Scientist: The target is bacterial undecaprenyl-phosphate 4-deoxy-4-formamido-L-arabinose transferase: MVFGNDQPVLVSLIIPVYNEEATLAEVVARVYAVNLGNFAREVVVCDDGSSDGTSRIITELRARYPELKTYVAPINFGKGAAVRVGMSLASGDIIMVQDADLELDPADIPQVLAPFADPAVKVVYGSRYLRSSRKGARANRWANRFLTWLTNVLYGGKLTDMETAYKAFRREVLEGIRLRSVRFDFEPEVTAKILRACYRIVEVPVSYQPRTAAQGKKMAWGDGFDAIYTLFRWRFLGR

The starting nanobody is: QVQLQESGGGLVQPGGSLRLSCAASGTTISFNALGWYRQAPGKERELVASILAWDLPIYAESVEGRFTISRDNVKNTLYLQMNSLKPEDTAMYYCRDMKYDSWGQGTQVTVSS

Here is the predicted structure of the unmutated complex.
Amino acid sequence: MVFGNDQPVLVSLIIPVYNEEATLAEVVARVYAVNLGNFAREVVVCDDGSSDGTSRIITELRARYPELKTYVAPINFGKGAAVRVGMSLASGDIIMVQDADLELDPADIPQVLAPFADPAVKVVYGSRYLRSSRKGARANRWANRFLTWLTNVLYGGKLTDMETAYKAFRREVLEGIRLRSVRFDFEPEVTAKILRACYRIVEVPVSYQPRTAAQGKKMAWGDGFDAIYTLFRWRFLGR
Amino acid sequence: QVQLQESGGGLVQPGGSLRLSCAASGTTISFNALGWYRQAPGKERELVASILAWDLPIYAESVEGRFTISRDNVKNTLYLQMNSLKPEDTAMYYCRDMKYDSWGQGTQVTVSS
């Protein structure tokens, strides 16, 4: 997609990372290798205070990809803070999140971006459940379904996957709201505020390869309670 | 061209306060990642405080609770309020726009007993 005659639309791919030394380099390589067609890309890696070899990997990646933007936090804050760092460094017309694991495949990025060919499309989510996914821990799938249902009930939405990491937004959408989350409450907060602002969320199907406990976990049960609180907070307590 | 101009440095006694300002031109700072760095003689430049999208402040452990970073979007100016200053806070302080990787010229802060 090209807006006007001179410049392709720039997509900023924000990669929040915490203790992903095993997958970060491969994720970044795949993100740079993906054919985005008419979209230009900017990649921003935001290390959330990793304690493993992630920072060494980031140093090597900067040498390999000179235009890579990076930020290394001094301590762990949470994924929401890492995303806010990435957005603060991003220059793109479209902002998209890509986690530093391989549960969501960078090859699906073009599918998530495709709806932006229509200028009326402002927000796109990659849904893990549109293509009848039965993968992942049963408890996590039920928790995600409950949170998505609660979001729809509270905010009048028709989402299938509120907790998806694959969220893409035109920059103006994010600049028009105020996010306060620093942890995994980012997902419910951003969704709540977008729906309150009366934006339509377009969903597209994406591939999903869930990690086992041996490969690392993405979410604890306490994060689910924080998400519920966040949804009620922004529905009833305002601003 | 992004240009940053620091001011507000000076000599202060231990326990005193200073407010640093960083006036920006050539960009609107309202959403950018901005930061204050400092460099003491013989040491490497270090991040002191940053302010991120939607005004999330991040502080180095050595200044947490004593320094406050803020910005005024109308004046297009970044601030660092430094309270309870210690001799080890003595350094040249620099403003940085992290989005464009632009630096100011620096302002000297000296804390002496």

Colleague: All structures and binding changes here are computed predictions, not measurements.

Scientist: The first round makes F31L and A33I in the binder's CDR1. F31 rests against target E175, while A33 touches target S88 and L89 and shares a backbone hydrogen bond with S88. What does the pair do to affinity?

Colleague: It sharply reduces predicted affinity, so we keep the starting design. The variant cannot be placed reliably on the target. Isoleucine may be too bulky where the backbones meet, but either substitution could be responsible.

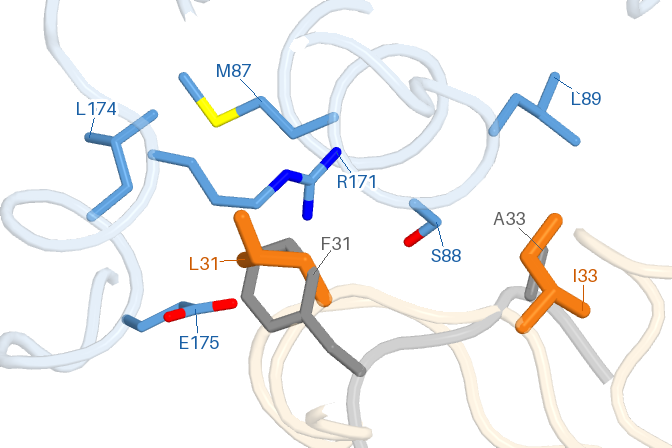
F31L and A33I near target S88, L89 and E175, with old side chains gray, new ones orange and target residues blue. Dashes in these pictures mark polar contacts in a single prediction; only those that persist from model to model count as bonds in the text.

Scientist: Take A33P alone, at that same backbone contact with target S88. Keep or toss?

Colleague: Toss; predicted binding is far worse, and no dependable arrangement emerges. Proline lacks a backbone NH and restricts the chain's shape, either of which could disrupt the hydrogen bond.

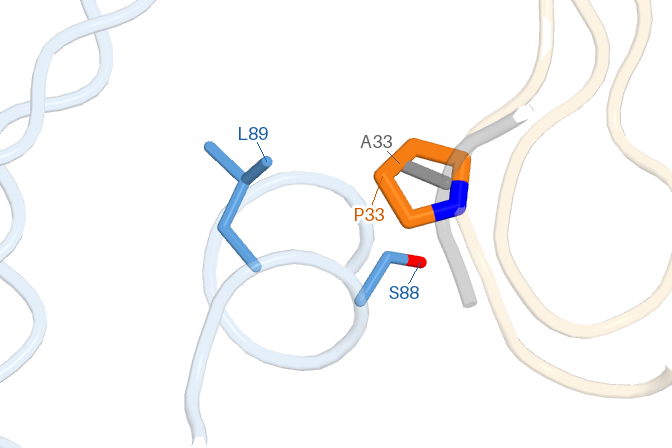
A33P beside target S88 and L89.

Scientist: In CDR2, binder W54 lies against target R84, M87, L174, R178 and L179. Its backbone hydrogen-bonds to R84, and its side chain to the backbone of target I177. How does W54F stack up against the best design so far?

Colleague: Far behind in predicted binding, with its placement uncertain. Phenylalanine is still aromatic, but it is smaller and has no ring NH to donate to I177. The site probably needs tryptophan's breadth, its hydrogen bond, or both.

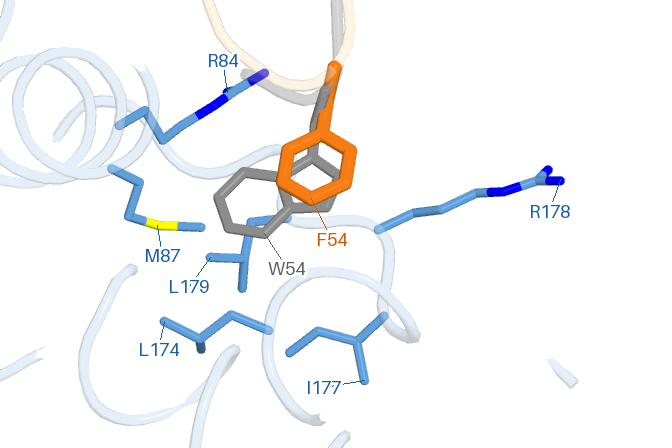
W54F among target R84, M87, L174, I177, R178 and L179.

Scientist: M98, in the binder's CDR3, only grazes target Y71 and L89. What does M98W do to affinity?

Colleague: It lowers predicted affinity, so methionine stays. Tryptophan does settle against Y71 and L89, but binder L52 loses its contact with target S88, and binder K99 its contact with target L89. The large ring may shift the binder enough to cost more than it gains.

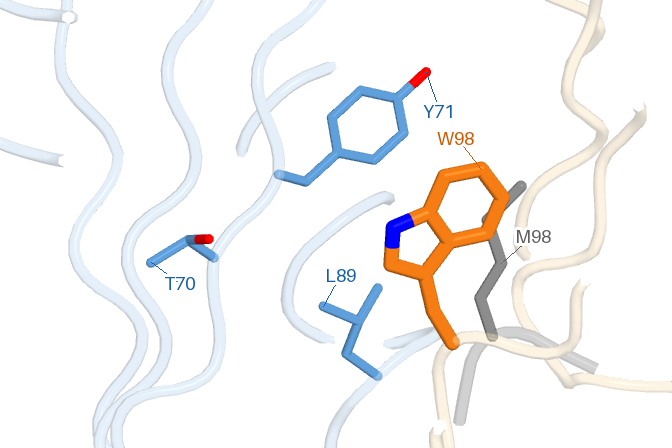
M98W beside target T70, Y71 and L89.

Scientist: Binder A53 touches target S88, and its backbone hydrogen-bonds to target R84 and S88. Is A53W one to keep or toss?

Colleague: Toss. Modelled binding worsens greatly, leaving no trustworthy contacts to read. With the backbone held so close to the target helix, there is probably little room for such a large side chain.

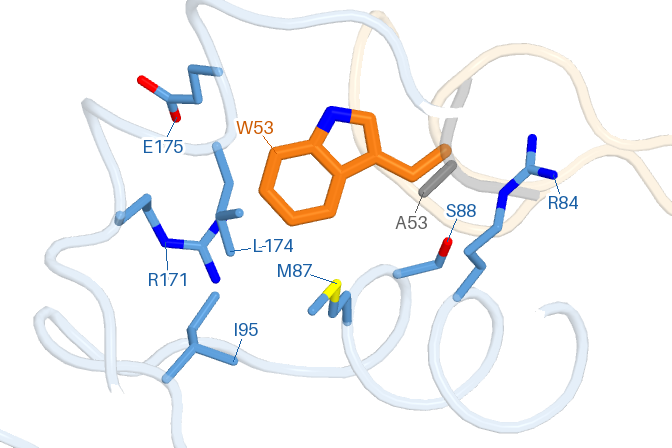
A53W with target residues including R84, M87, S88 and L174.

Scientist: The next round combines D55S and L56D. Binder D55 just brushes target R84, while L56 sits against target A81, R84 and V182. How does this variant compare?

Colleague: It falls far behind in computed binding and has no clear position on the target. Aspartate might seem a good partner for R84, but it removes leucine's nonpolar surface beside A81 and V182. That is a plausible cost, though D55S may contribute.

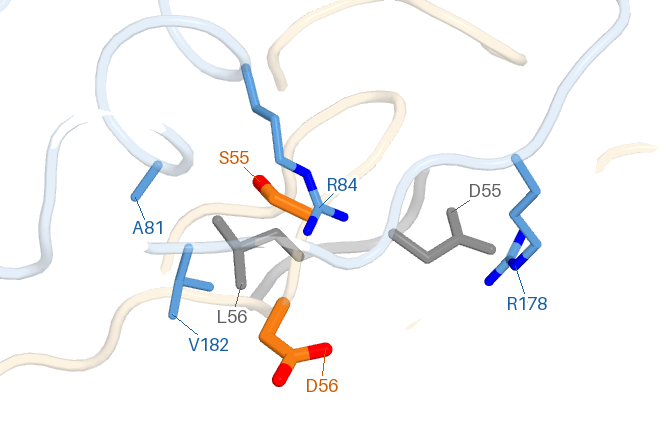
D55S and L56D laid onto the earlier design's pose, near target A81, R84, R178 and V182.

Scientist: What happens to affinity with N32Y and L56G? Binder N32 hardly meets target S88, and L56 has those same contacts with target A81, R84 and V182.

Colleague: It is predicted to drop steeply, and the complex is too uncertain to interpret. Glycine removes the side chain and may loosen CDR2, while tyrosine adds bulk near the target helix. Their effects cannot be separated.

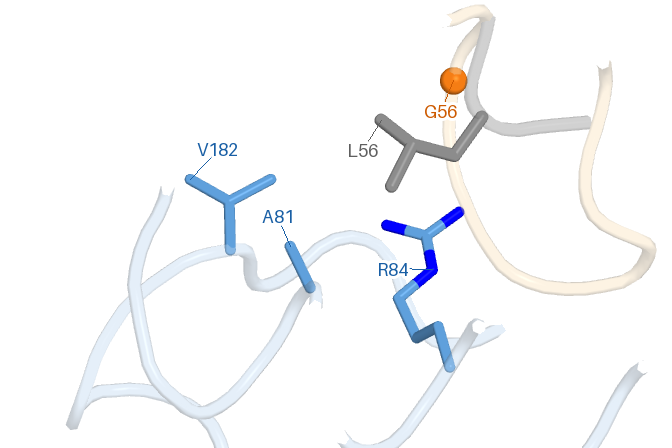
L56G overlaid on the earlier design's pose, with target A81, R84 and V182.

Scientist: F31K by itself replaces the binder ring that rests on target E175. Keep or toss?

Colleague: Toss; expected binding is much weaker, with no convincing placement. Lysine could in principle pair with E175, but a nearby opposite charge does not guarantee a gain. Losing the ring's packing may matter more, and target R171 could repel the lysine.

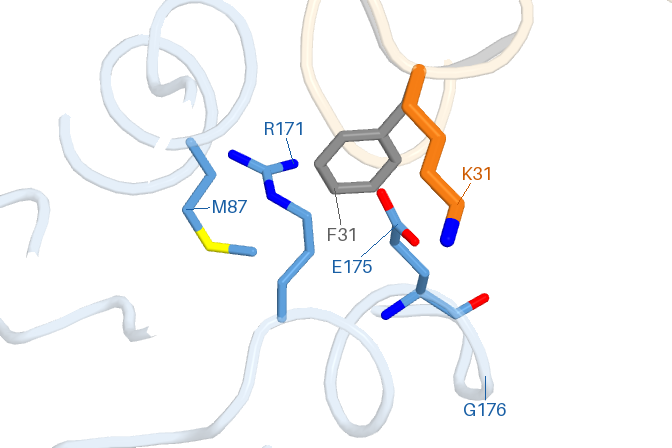
F31K superimposed on the earlier design's pose, near target M87, R171 and E175.

Scientist: Now F31L comes with S50M. Binder F31 contacts target E175, and binder S50 only skims target Y71. Where does that pair stand?

Colleague: Far behind in predicted binding, so the starting design remains the best so far. Its contacts cannot be assigned reliably. Both variants containing F31L fare badly, which suggests leucine is a poor stand-in for the ring, but each carries a second substitution.

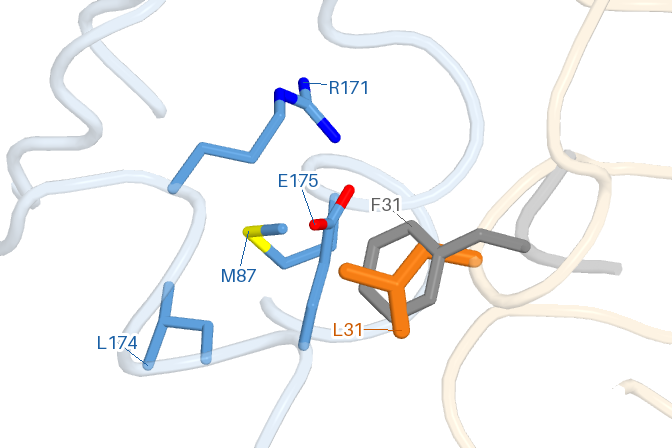
F31L near target M87, R171, L174 and E175.

Scientist: Binder L52, in CDR2, leans on target V85 and S88. What does L52I do to affinity?

Colleague: It raises predicted affinity, and L52I is carried forward. I52 meets target R84 and V85, and binder W54 gains packing against target I177. Isoleucine is the same size as leucine but branches closer to the backbone, which may seat the loop better along the helix.

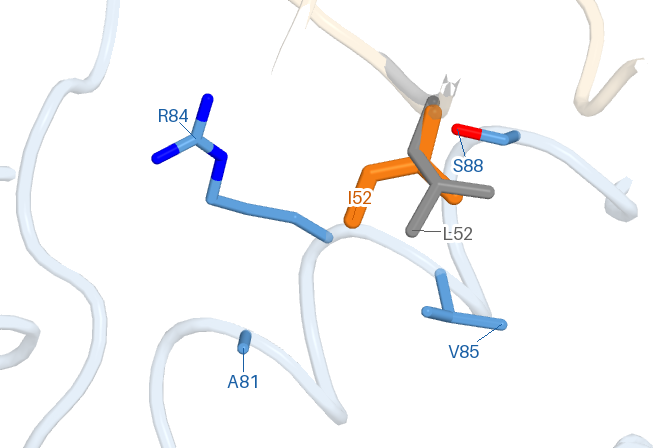
L52I beside target A81, R84, V85 and S88.

Scientist: On that new background, L56V shortens the binder leucine touching target A81, R84 and V182. Do we keep it?

Colleague: No. Computed binding is far worse, and the variant has no well-defined fit. Valine is also hydrophobic, so this single substitution suggests that leucine's reach or shape matters too. That would fit the earlier aspartate and glycine variants.

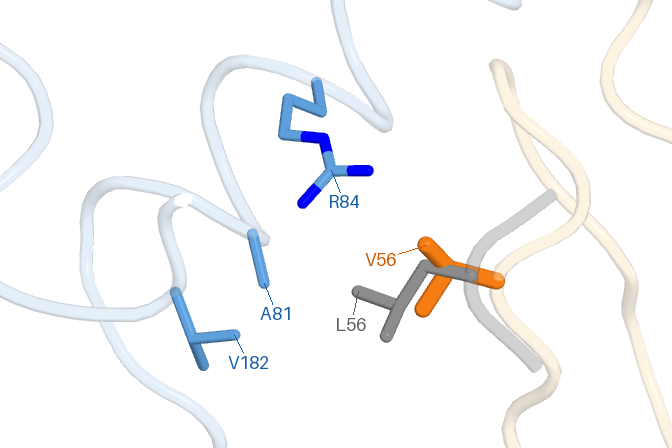
L56V beside target A81, R84 and V182.

Scientist: In the best design so far, binder F31 contacts target M87, S88 and E175, and binder M98 rests against target Y71. How do F31Q and M98I together stack up?

Colleague: Far behind on modelled binding, without a reliable picture of the complex. Glutamine trades the ring for a polar amide, and isoleucine is less flexible than methionine. Either could spoil the packing.

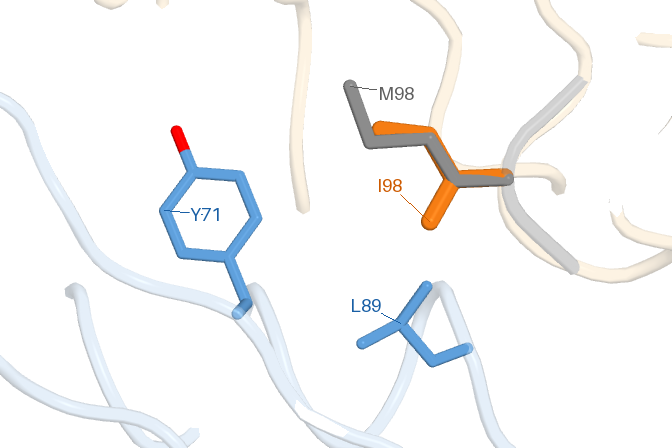
M98I laid onto the earlier design's pose, beside target Y71 and L89.

Scientist: Consider F31D with P57A. Binder F31 again touches target M87, S88 and E175, while binder P57 makes only glancing contact with target F77. What is the effect on affinity?

Colleague: A large predicted loss, so we stay with L52I alone. The binding geometry is unresolved. Aspartate would put a negative charge near E175 as well as remove the ring, and losing proline might make CDR2 floppier.

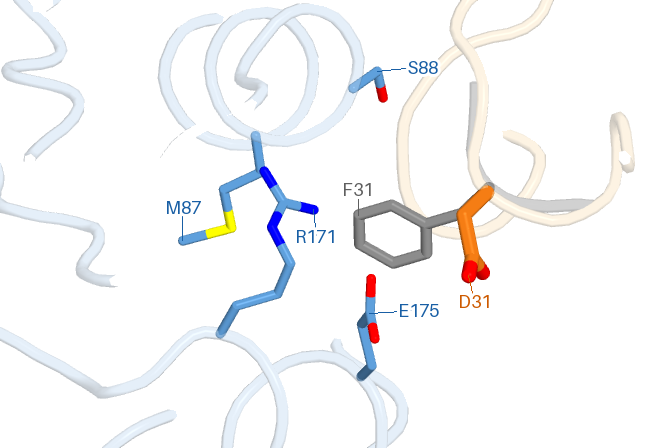
F31D overlaid on the earlier design's pose, near target M87, S88, R171 and E175.

Scientist: This round pairs I52F with D101G. Binder I52 lies against target R84 and V85, and D101, in CDR3, has no consistent contact with the target. Keep or toss?

Colleague: Keep both; predicted binding improves greatly. F52 touches target Y71, V85 and S88, and binder A53 gains packing against target R84. G101 still has no stable target contact. There are losses too: binder S50's hydrogen bond to target Y71, binder W54's packing against target I177, and binder L56's contact with target V182.

The phenyl ring may help by spanning from the helix to Y71 on a target strand. But neither substitution appears alone, and the contacts do not explain any part D101G plays.

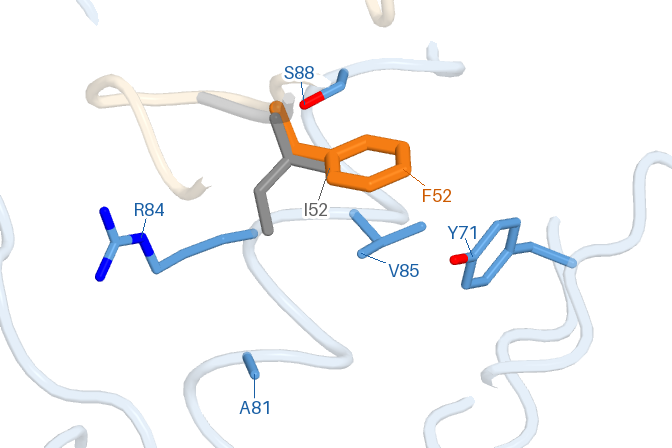
I52F among target Y71, A81, R84, V85 and S88.

Scientist: Which design is best overall?

Colleague: The one with F52 and G101, which amounts to L52F and D101G from the start. Its predicted binding is far better than the starting design's, with moderate confidence in the modelled interface.

Its sequence is: QVQLQESGGGLVQPGGSLRLSCAASGTTISFNALGWYRQAPGKERELVASIFAWDLPIYAESVEGRFTISRDNVKNTLYLQMNSLKPEDTAMYYCRDMKYGSWGQGTQVTVSS

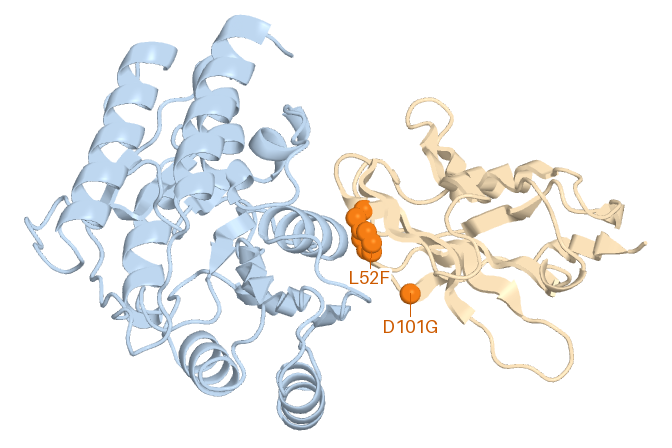
The whole final complex, with the target pale blue, the binder pale orange and side chains that differ from the start as orange spheres.

Scientist: So what does this target want from a binder?

Colleague: The predictions favor a hydrophobic CDR2 fitted closely to the target helix that carries R84, V85 and S88. Binder position 52 has room for improvement: isoleucine helps, and phenylalanine, together with G101, does best. They favor tryptophan at binder 54 for its broad packing and hydrogen bond, leucine at 56, and phenylalanine at 31. Small alanines suit binder 33 and 53, where the backbone bonds to the target. Binder I58 against target P74 and F77, and binder K99 against target L89, A90 and S91, complete the interface, though neither is varied.

They argue against proline at binder 33, great bulk at 53 or 98, smaller side chains at 54 or 56, and trading a nonpolar contact for a charge just because an opposite charge lies nearby.